Researcher: This site on a DUF3055 domain-containing protein from Alicyclobacillaceae mixes aromatic and aliphatic side chains with charges of both signs. How does a minibinder cover the greasy parts while satisfying their polar neighbours?

The target is: MGGGSVTDFIYMYDDKEKTETRYIGFVGEYGRFDLMITTTAHFYGKKVVTCLQSNRSAILNEKDAVNALYLEEAFGLGSEDMAKELSRFLVDNL

The 91-residue starting binder is: NNEEIEAFKLGMTIIIQMIAPATPEVIALFGKIAEGELGLLMENPEFRRAMRLSGVDFERYEVTDVEVGNHYSDPKKLVLQVTFRRRLRRR

Predicted starting complex, target first:
């Protein structure tokens, strides 16, 4: 009857959700972008955006999408021009 | 009290969710907070504890959004979501 796990974790949360993830690659003036955009019910009006080149994710809404300074830091882009370009894309695609 | 508090940290963003049964009292309270009465949040000792455990303070973080919605898996529960964003220091 039953048995314990060899490793027991203390969960802060453990939820499942079936989600839709868009995989988007595009080339802009200042470089390429490889993105995953996940629509989720967990964050109420926000989506999870992952920049595959920098391996960073952020939880974003439309207000965040217009904030190129935030995008630059959140995704580690290293270029204001790249961040503005990403901003223009996200405004139309979040 | 019947409330739960969950916190999520991803990069520069900390999200704290207060989750409670969707009674008329909770609906009214969460609505007032979402309309800008953030002082009501700070009266809640469990919310204050969640901020401390998450490393949130108002010198380093600002509140960028307050949202109310149904719980993602329990329709009898209401969620107040508070989004904290680390202040930029590059400029």
């Amino acid at each position: 009857m039953g048995g314990g796990s060899v490793t027991d974790f203390i969960y802060m949360y453990d939820d499942k959700e079936k989600t839709e993830t868009r995989y988007i690659g595009f080339v802009g003036e200042y470089g390429r972008f490889d993105l995953m955009i996940t629509t989720t019910a967990h964050f109420y009006g926000k989506k999870v955006v992952t920049c595959l080149q920098s391996n960073r994710s952020a939880i974003l809404n439309e207000k965040d999408a217009v904030n190129a300074l935030y995008l630059e830091e959140a995704f580690g882009l290293g270029s204001e021009d790249m961040a503005k370009e990403l901003s223009r894309f996200l405004v139309d695609n979040l | 009290n019947n409330e739960e508090i969950e916190a999520f940290k991803l990069g520069m963003t900390i999200i704290i969710q207060m989750i409670a049964p969707a009674t008329p009292e909770v609906i009214a309270l969460f609505g007032k907070i979402a309309e800008g009465e953030l002082g009501l949040l700070m009266e809640n000792p469990e919310f204050r504890r969640a901020m401390r455990l998450s490393g949130v303070d108002f010198e380093r973080y600002e509140v960028t959004d307050v949202e109310v919605g149904n719980h993602y898996s329990d329709p009898k529960k209401l969620v107040l979501q508070v989004t904290f964003r680390r202040r930029l220091r590059r400029r």

Modeller: It lays its strands and loops across the site. All structures and binding effects discussed here are inferred by computation, not observed.

Researcher: Take the binder swaps D65P and E67H. D65 forms salt bridges with target K46 and K63, and E67 with K46.

Modeller: This variant ranks far worse, so the start remains the incumbent, our best design so far. No reliable binding pose emerges. Losing the acids probably costs charge pairing, and proline may distort the strand.

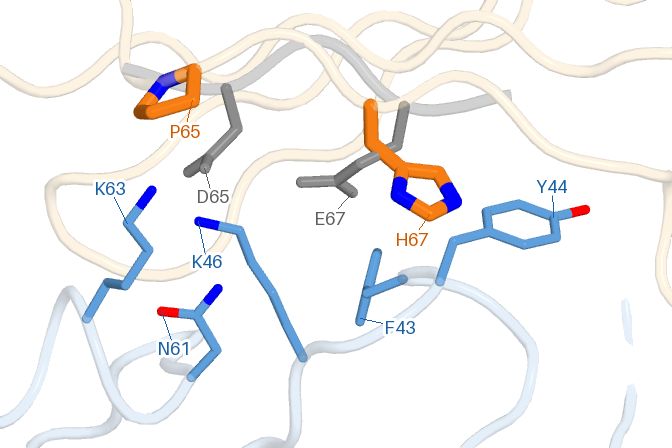
D65P and E67H near target K46 and K63, with old side chains gray, new ones orange and target residues blue. Each close-up shows one of several predicted models, with close polar atoms joined by dashes; some don't hold up in repeat predictions, and the text doesn't count them.

Researcher: What about A7D and N70Y? A7 grazes target Y13, while N70 has a backbone hydrogen bond to target Y44.

Modeller: The pair is predicted to be neutral and is not kept. Binder D7 and Y70 only brush those same partners, so neither appears to add anything useful.

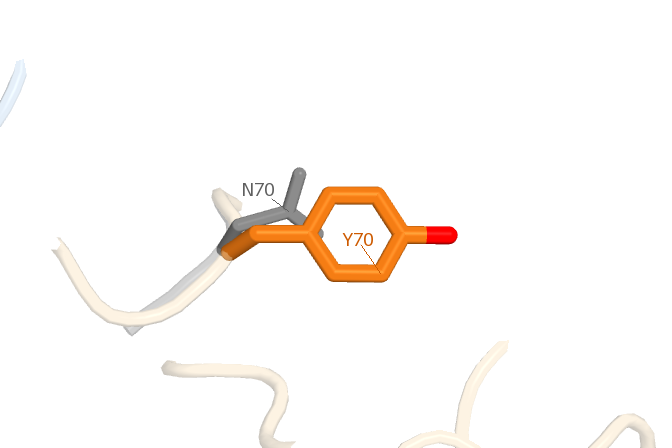
The binder swap N70Y, with no target residue close enough to draw.

Researcher: And E6K with F8Y? E6 lies near the similarly charged target D15, and F8 rests against target Y13 and F43.

Modeller: Predicted affinity rises, making this the incumbent. K6 forms a salt bridge with target D15 and Y8 keeps the aromatic contacts, though binder Y72 stops leaning on D15. Turning repulsion into attraction is the likely gain, but neither swap is tested alone.

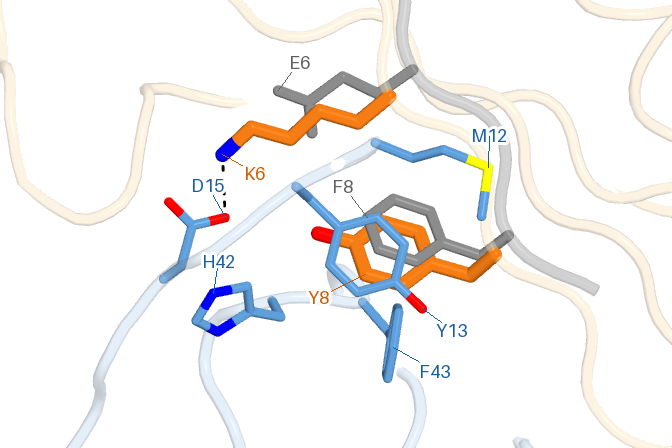
E6K and F8Y beside target Y13, D15 and F43.

Researcher: Now I27R, K32R, G69F and N70P. Helix residues I27 and K32 have no lasting target contact. G69 skims target Y44, and N70 has its backbone bond there.

Modeller: The variant ranks better, and all four swaps carry forward. F69 lies against target Y44, which P70 only grazes. Binder Y72 gains packing and a backbone hydrogen bond with Y44, while target K46 gains contact with binder I15 but loses its hydrogen bond to binder T83. Fuller enclosure of the Y44 ring may explain the gain.

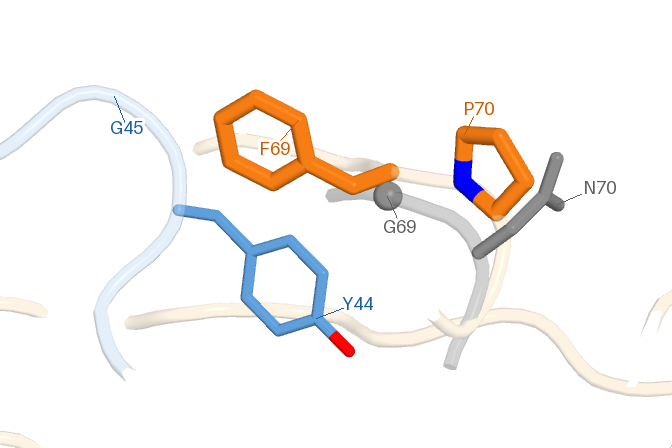
G69F and N70P beside target Y44 and G45.

Researcher: How do M12E, D65P, E67R and Q81M fare? Binder M12 sits against target Y70, E73 and A74. D65 bonds to target K46, K63 and N61, and E67 now just brushes target Y44 and K46. Q81 touches target F43 and Y44, hydrogen bonding to the latter's backbone.

Modeller: Predicted affinity falls sharply, so the incumbent stays. E12, P65 and R67 hold no steady target contact, and M81 retains only F43. Binder T64 also loses its backbone bond to target K63. Losses across the interface probably add up.

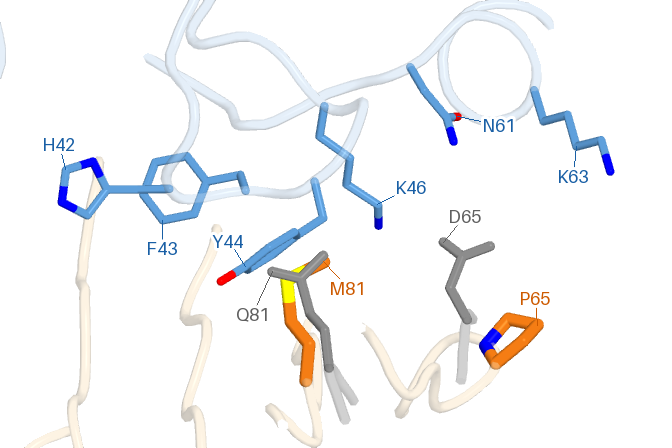
Q81M and D65P with target F43, Y44, K46 and K63.

Researcher: Consider the loop swaps G11S and Y72W. G11 grazes target S57. Y72 contacts target A41 and Y44, with that backbone bond to Y44.

Modeller: They are predicted to be deleterious. S11 lightly touches target S57 and A74, while W72 settles on target A41 and H42. Target Y44 loses its contacts with binder positions 72 and 79 and its bond to Q81, suggesting that its enclosure loosens.

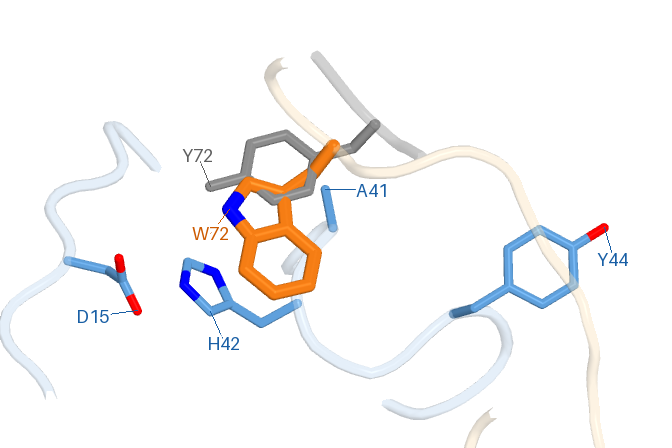
Y72W among target A41, H42 and Y44.

Researcher: What happens with M12Y and R85K? Binder M12 covers target Y70, E73 and A74, and R85 pairs with target D64 while resting on Y70.

Modeller: That variant ranks worse. Both new residues keep those partners, and Y12 even adds a hydrogen bond to target E73. The contacts don't explain the decline.

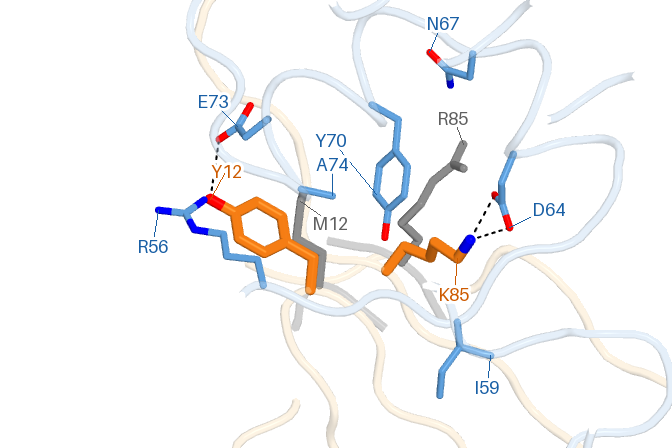
M12Y and R85K near target D64, Y70, E73 and A74.

Researcher: And L10Q with M12W? L10 lies along target strand residues S57, A58 and I59, with binder M12 on its helical patch.

Modeller: Predicted affinity falls. Q10 hydrogen bonds to the backbone of target S57 but loses A58, and W12 loses target A74. An amide may suit this largely nonpolar spot less well than leucine, and tryptophan may fit less snugly than flexible methionine.

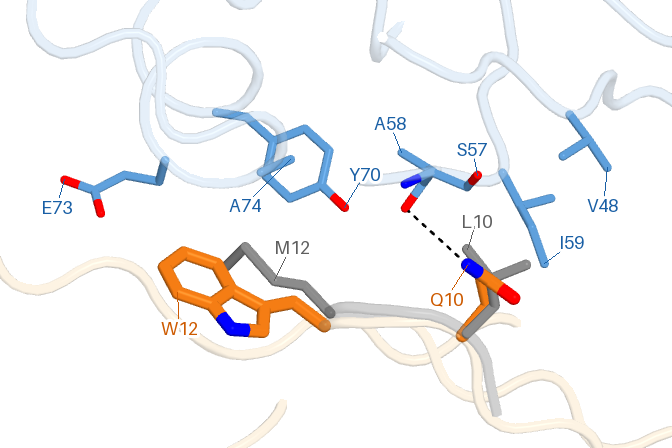
L10Q and M12W with target S57, A58, I59, Y70 and A74.

Researcher: Suppose the swaps are I15W and Q81N. I15 nestles against target F43, K46 and I59, and Q81 reaches target F43 and Y44.

Modeller: The result ranks far worse. W15 keeps the same neighbours, but N81 disengages. Binder T64 loses its bond to target K63, and target K46 loses binder T83 while ending up near the positive binder R85. Extra bulk alongside a shortened amide plausibly shifts the sheet.

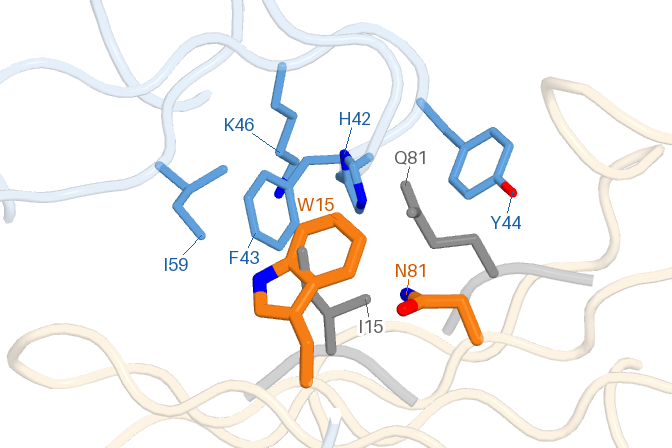
I15W and Q81N near target F43, Y44, K46 and I59.

Researcher: What of Y8S and L10R? Y8 meets target Y13 and F43, and L10 covers target S57 through I59.

Modeller: These are predicted to be strongly deleterious. There is no trustworthy pose to inspect, but removing a ring and placing a charge against a nonpolar surface could undermine this strand's packing.

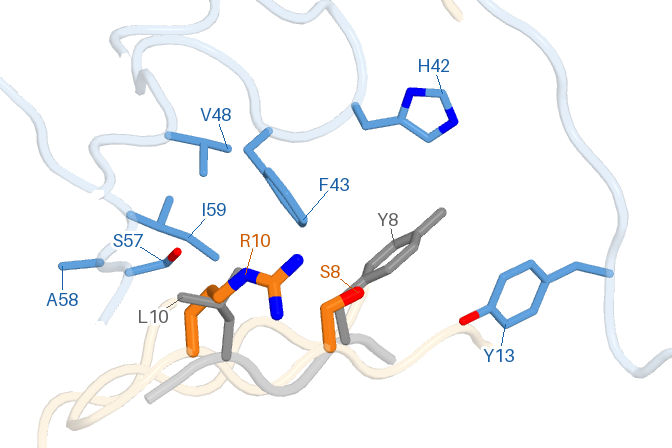
Y8S and L10R with target Y13, F43, S57 and I59.

Researcher: How about K76R and R85Q? Loop residue K76 has no persistent target partner, while R85 has its salt bridge to target D64 and contact with Y70.

Modeller: The pair is predicted to be beneficial and joins the incumbent. R76 still has no steady partner, and Q85 hydrogen bonds to target D64 while staying against Y70. A neutral amide seems sufficient there, though the contacts don't show why the ranking improves or which swap is responsible.

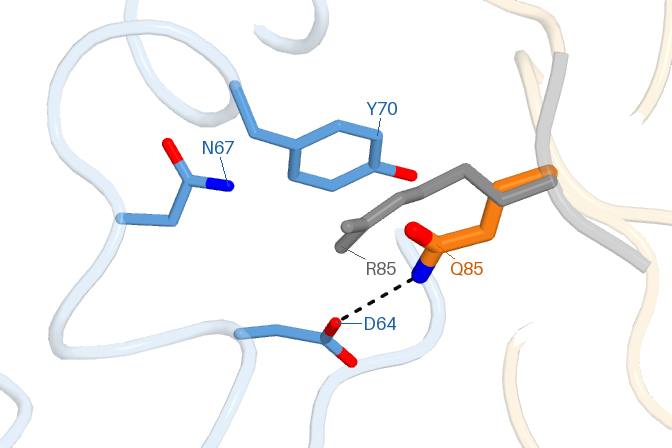
R85Q beside target D64, N67 and Y70.

Researcher: Take Q17N with P21L. Q17 hydrogen bonds to the backbone of target H42 and touches Y44. P21 makes no stable target contact.

Modeller: This ranks worse than the incumbent. N17 keeps the bond but loses Y44, binder Y8 loses contact with target H42, and L21 finds no partner. The shorter amide may lack reach, although replacing proline could also matter.

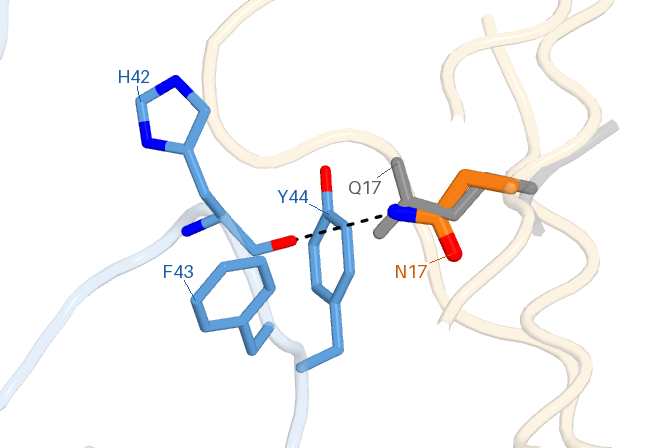
Q17N near target H42, F43 and Y44.

Researcher: And F69V with Q81W? Both old residues press against target Y44, and Q81 bonds to its backbone.

Modeller: Predicted affinity falls steeply. V69 still touches Y44, and W81 spreads over target F43, Y44 and K46 without the hydrogen bond. Binder T13, I15 and T64 lose contacts with target I59, K46 and K63, respectively. The large ring may wedge the surfaces apart, while valine probably covers less of Y44.

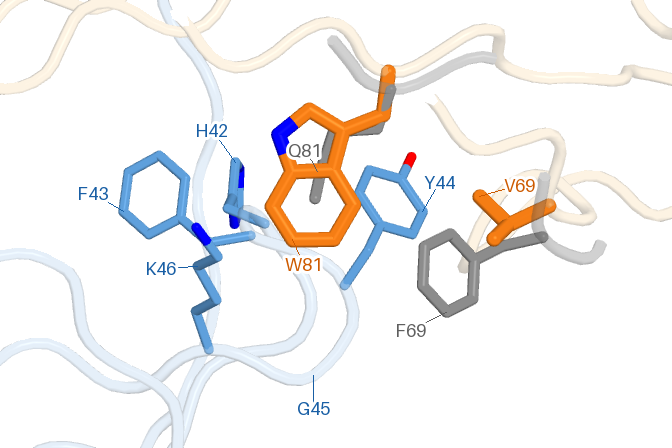
F69V and Q81W with target F43, Y44 and K46.

Researcher: What do Q81V and Q85F do? These glutamines hydrogen bond to the target's Y44 backbone and D64, respectively.

Modeller: The variant ranks worse. V81 touches target Y44, and F85 touches target D64 and Y70, but both bonds vanish, as does binder T13's bond to Y70. Binder D65 also sits close to the like-charged D64. Nonpolar contact apparently fails to repay the lost polar pairing.

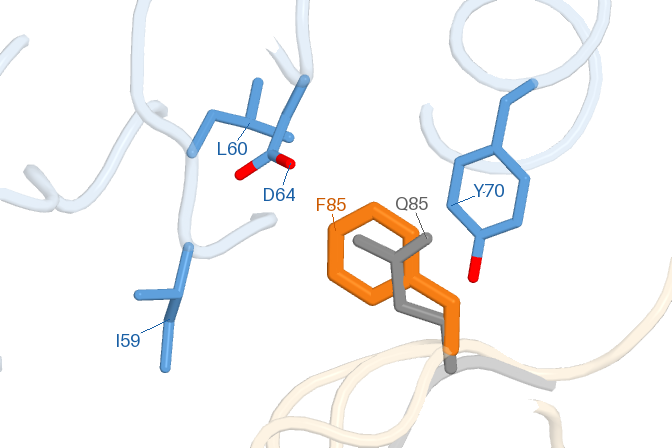
Q85F near target I59, D64 and Y70.

Researcher: Consider K6Q, L10Y, Q17S and Q85H. On the target, K6 pairs with D15, L10 covers S57 through I59, Q17 engages H42 and Y44, and Q85 meets D64 and Y70.

Modeller: Together they rank far worse. Q6 trades its salt bridge for contact with target Y13, and Y10 shifts onto target F43, V48 and I59. S17 disengages, and H85 keeps its neighbours without the hydrogen bond. The combined polar losses are a likely cause, with no single swap isolated.

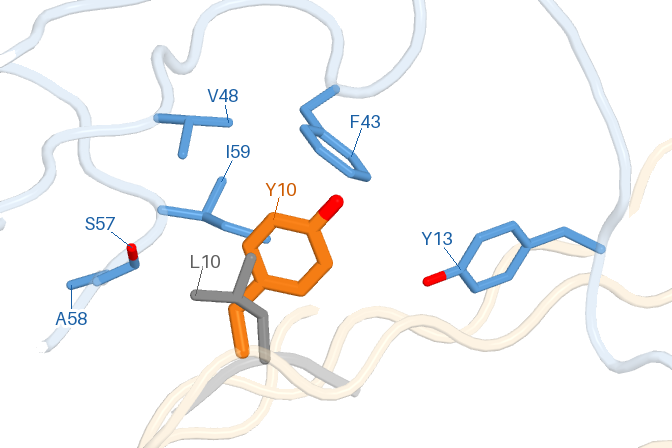
L10Y among target F43, V48, S57, A58 and I59.

Researcher: And A7T with Q81N? A7 brushes target Y13, and Q81 has its packing and backbone bond at target Y44.

Modeller: Predicted affinity falls, and the incumbent stands. T7 grazes the target's M12 and Y13, and N81 scarcely reaches Y44. Binder Y72 gains a bond to target H42, but I15 loses target K46. As in the earlier Q81N variant, asparagine looks too short.

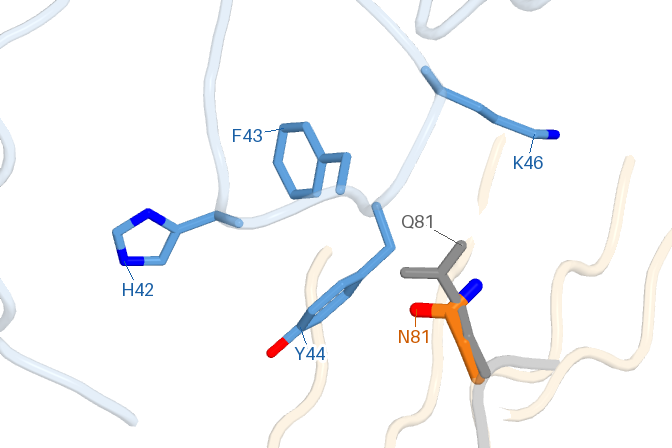
Q81N beside target F43, Y44 and K46.

Researcher: Which design is best overall?

Modeller: The one carrying E6K, F8Y, I27R, K32R, G69F, N70P, K76R and R85Q. It ranks far better than the start, with a confidently predicted interface.

Its sequence is: NNEEIKAYKLGMTIIIQMIAPATPEVRALFGRIAEGELGLLMENPEFRRAMRLSGVDFERYEVTDVEVFPHYSDPRKLVLQVTFQRRLRRR

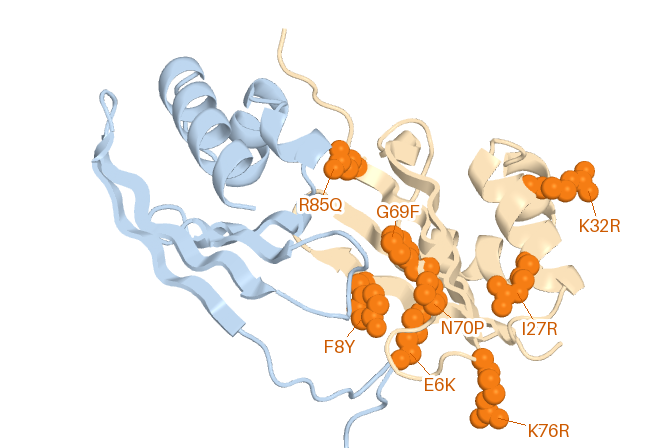
The final complex, with the target pale blue, the binder pale orange and side chains changed from the start as orange spheres.

Researcher: So what does this target want from a binder?

Modeller: The predictions favor moderately sized nonpolar side chains: binder L10 and I15 around target I59, and binder M12 against target Y70 and A74. They favor aromatics elsewhere, with binder Y8 on target Y13 and F43, and binder F69 and Y72 around target Y44.

They also favor complementary charges, with K6 facing target D15 and D65 facing target K46 and K63. Glutamines at binder positions 17, 81 and 85 have the reach to hydrogen bond with the target's H42 backbone, Y44 backbone and D64, respectively.

Avoid proline at binder position 65, polar replacements at 10, bulky rings at 10, 12 or 15, tryptophan at 72, and shorter side chains at 17. Every variant replacing Q81 ranks worse. Because the swaps come in groups, these preferences for individual positions remain inferences.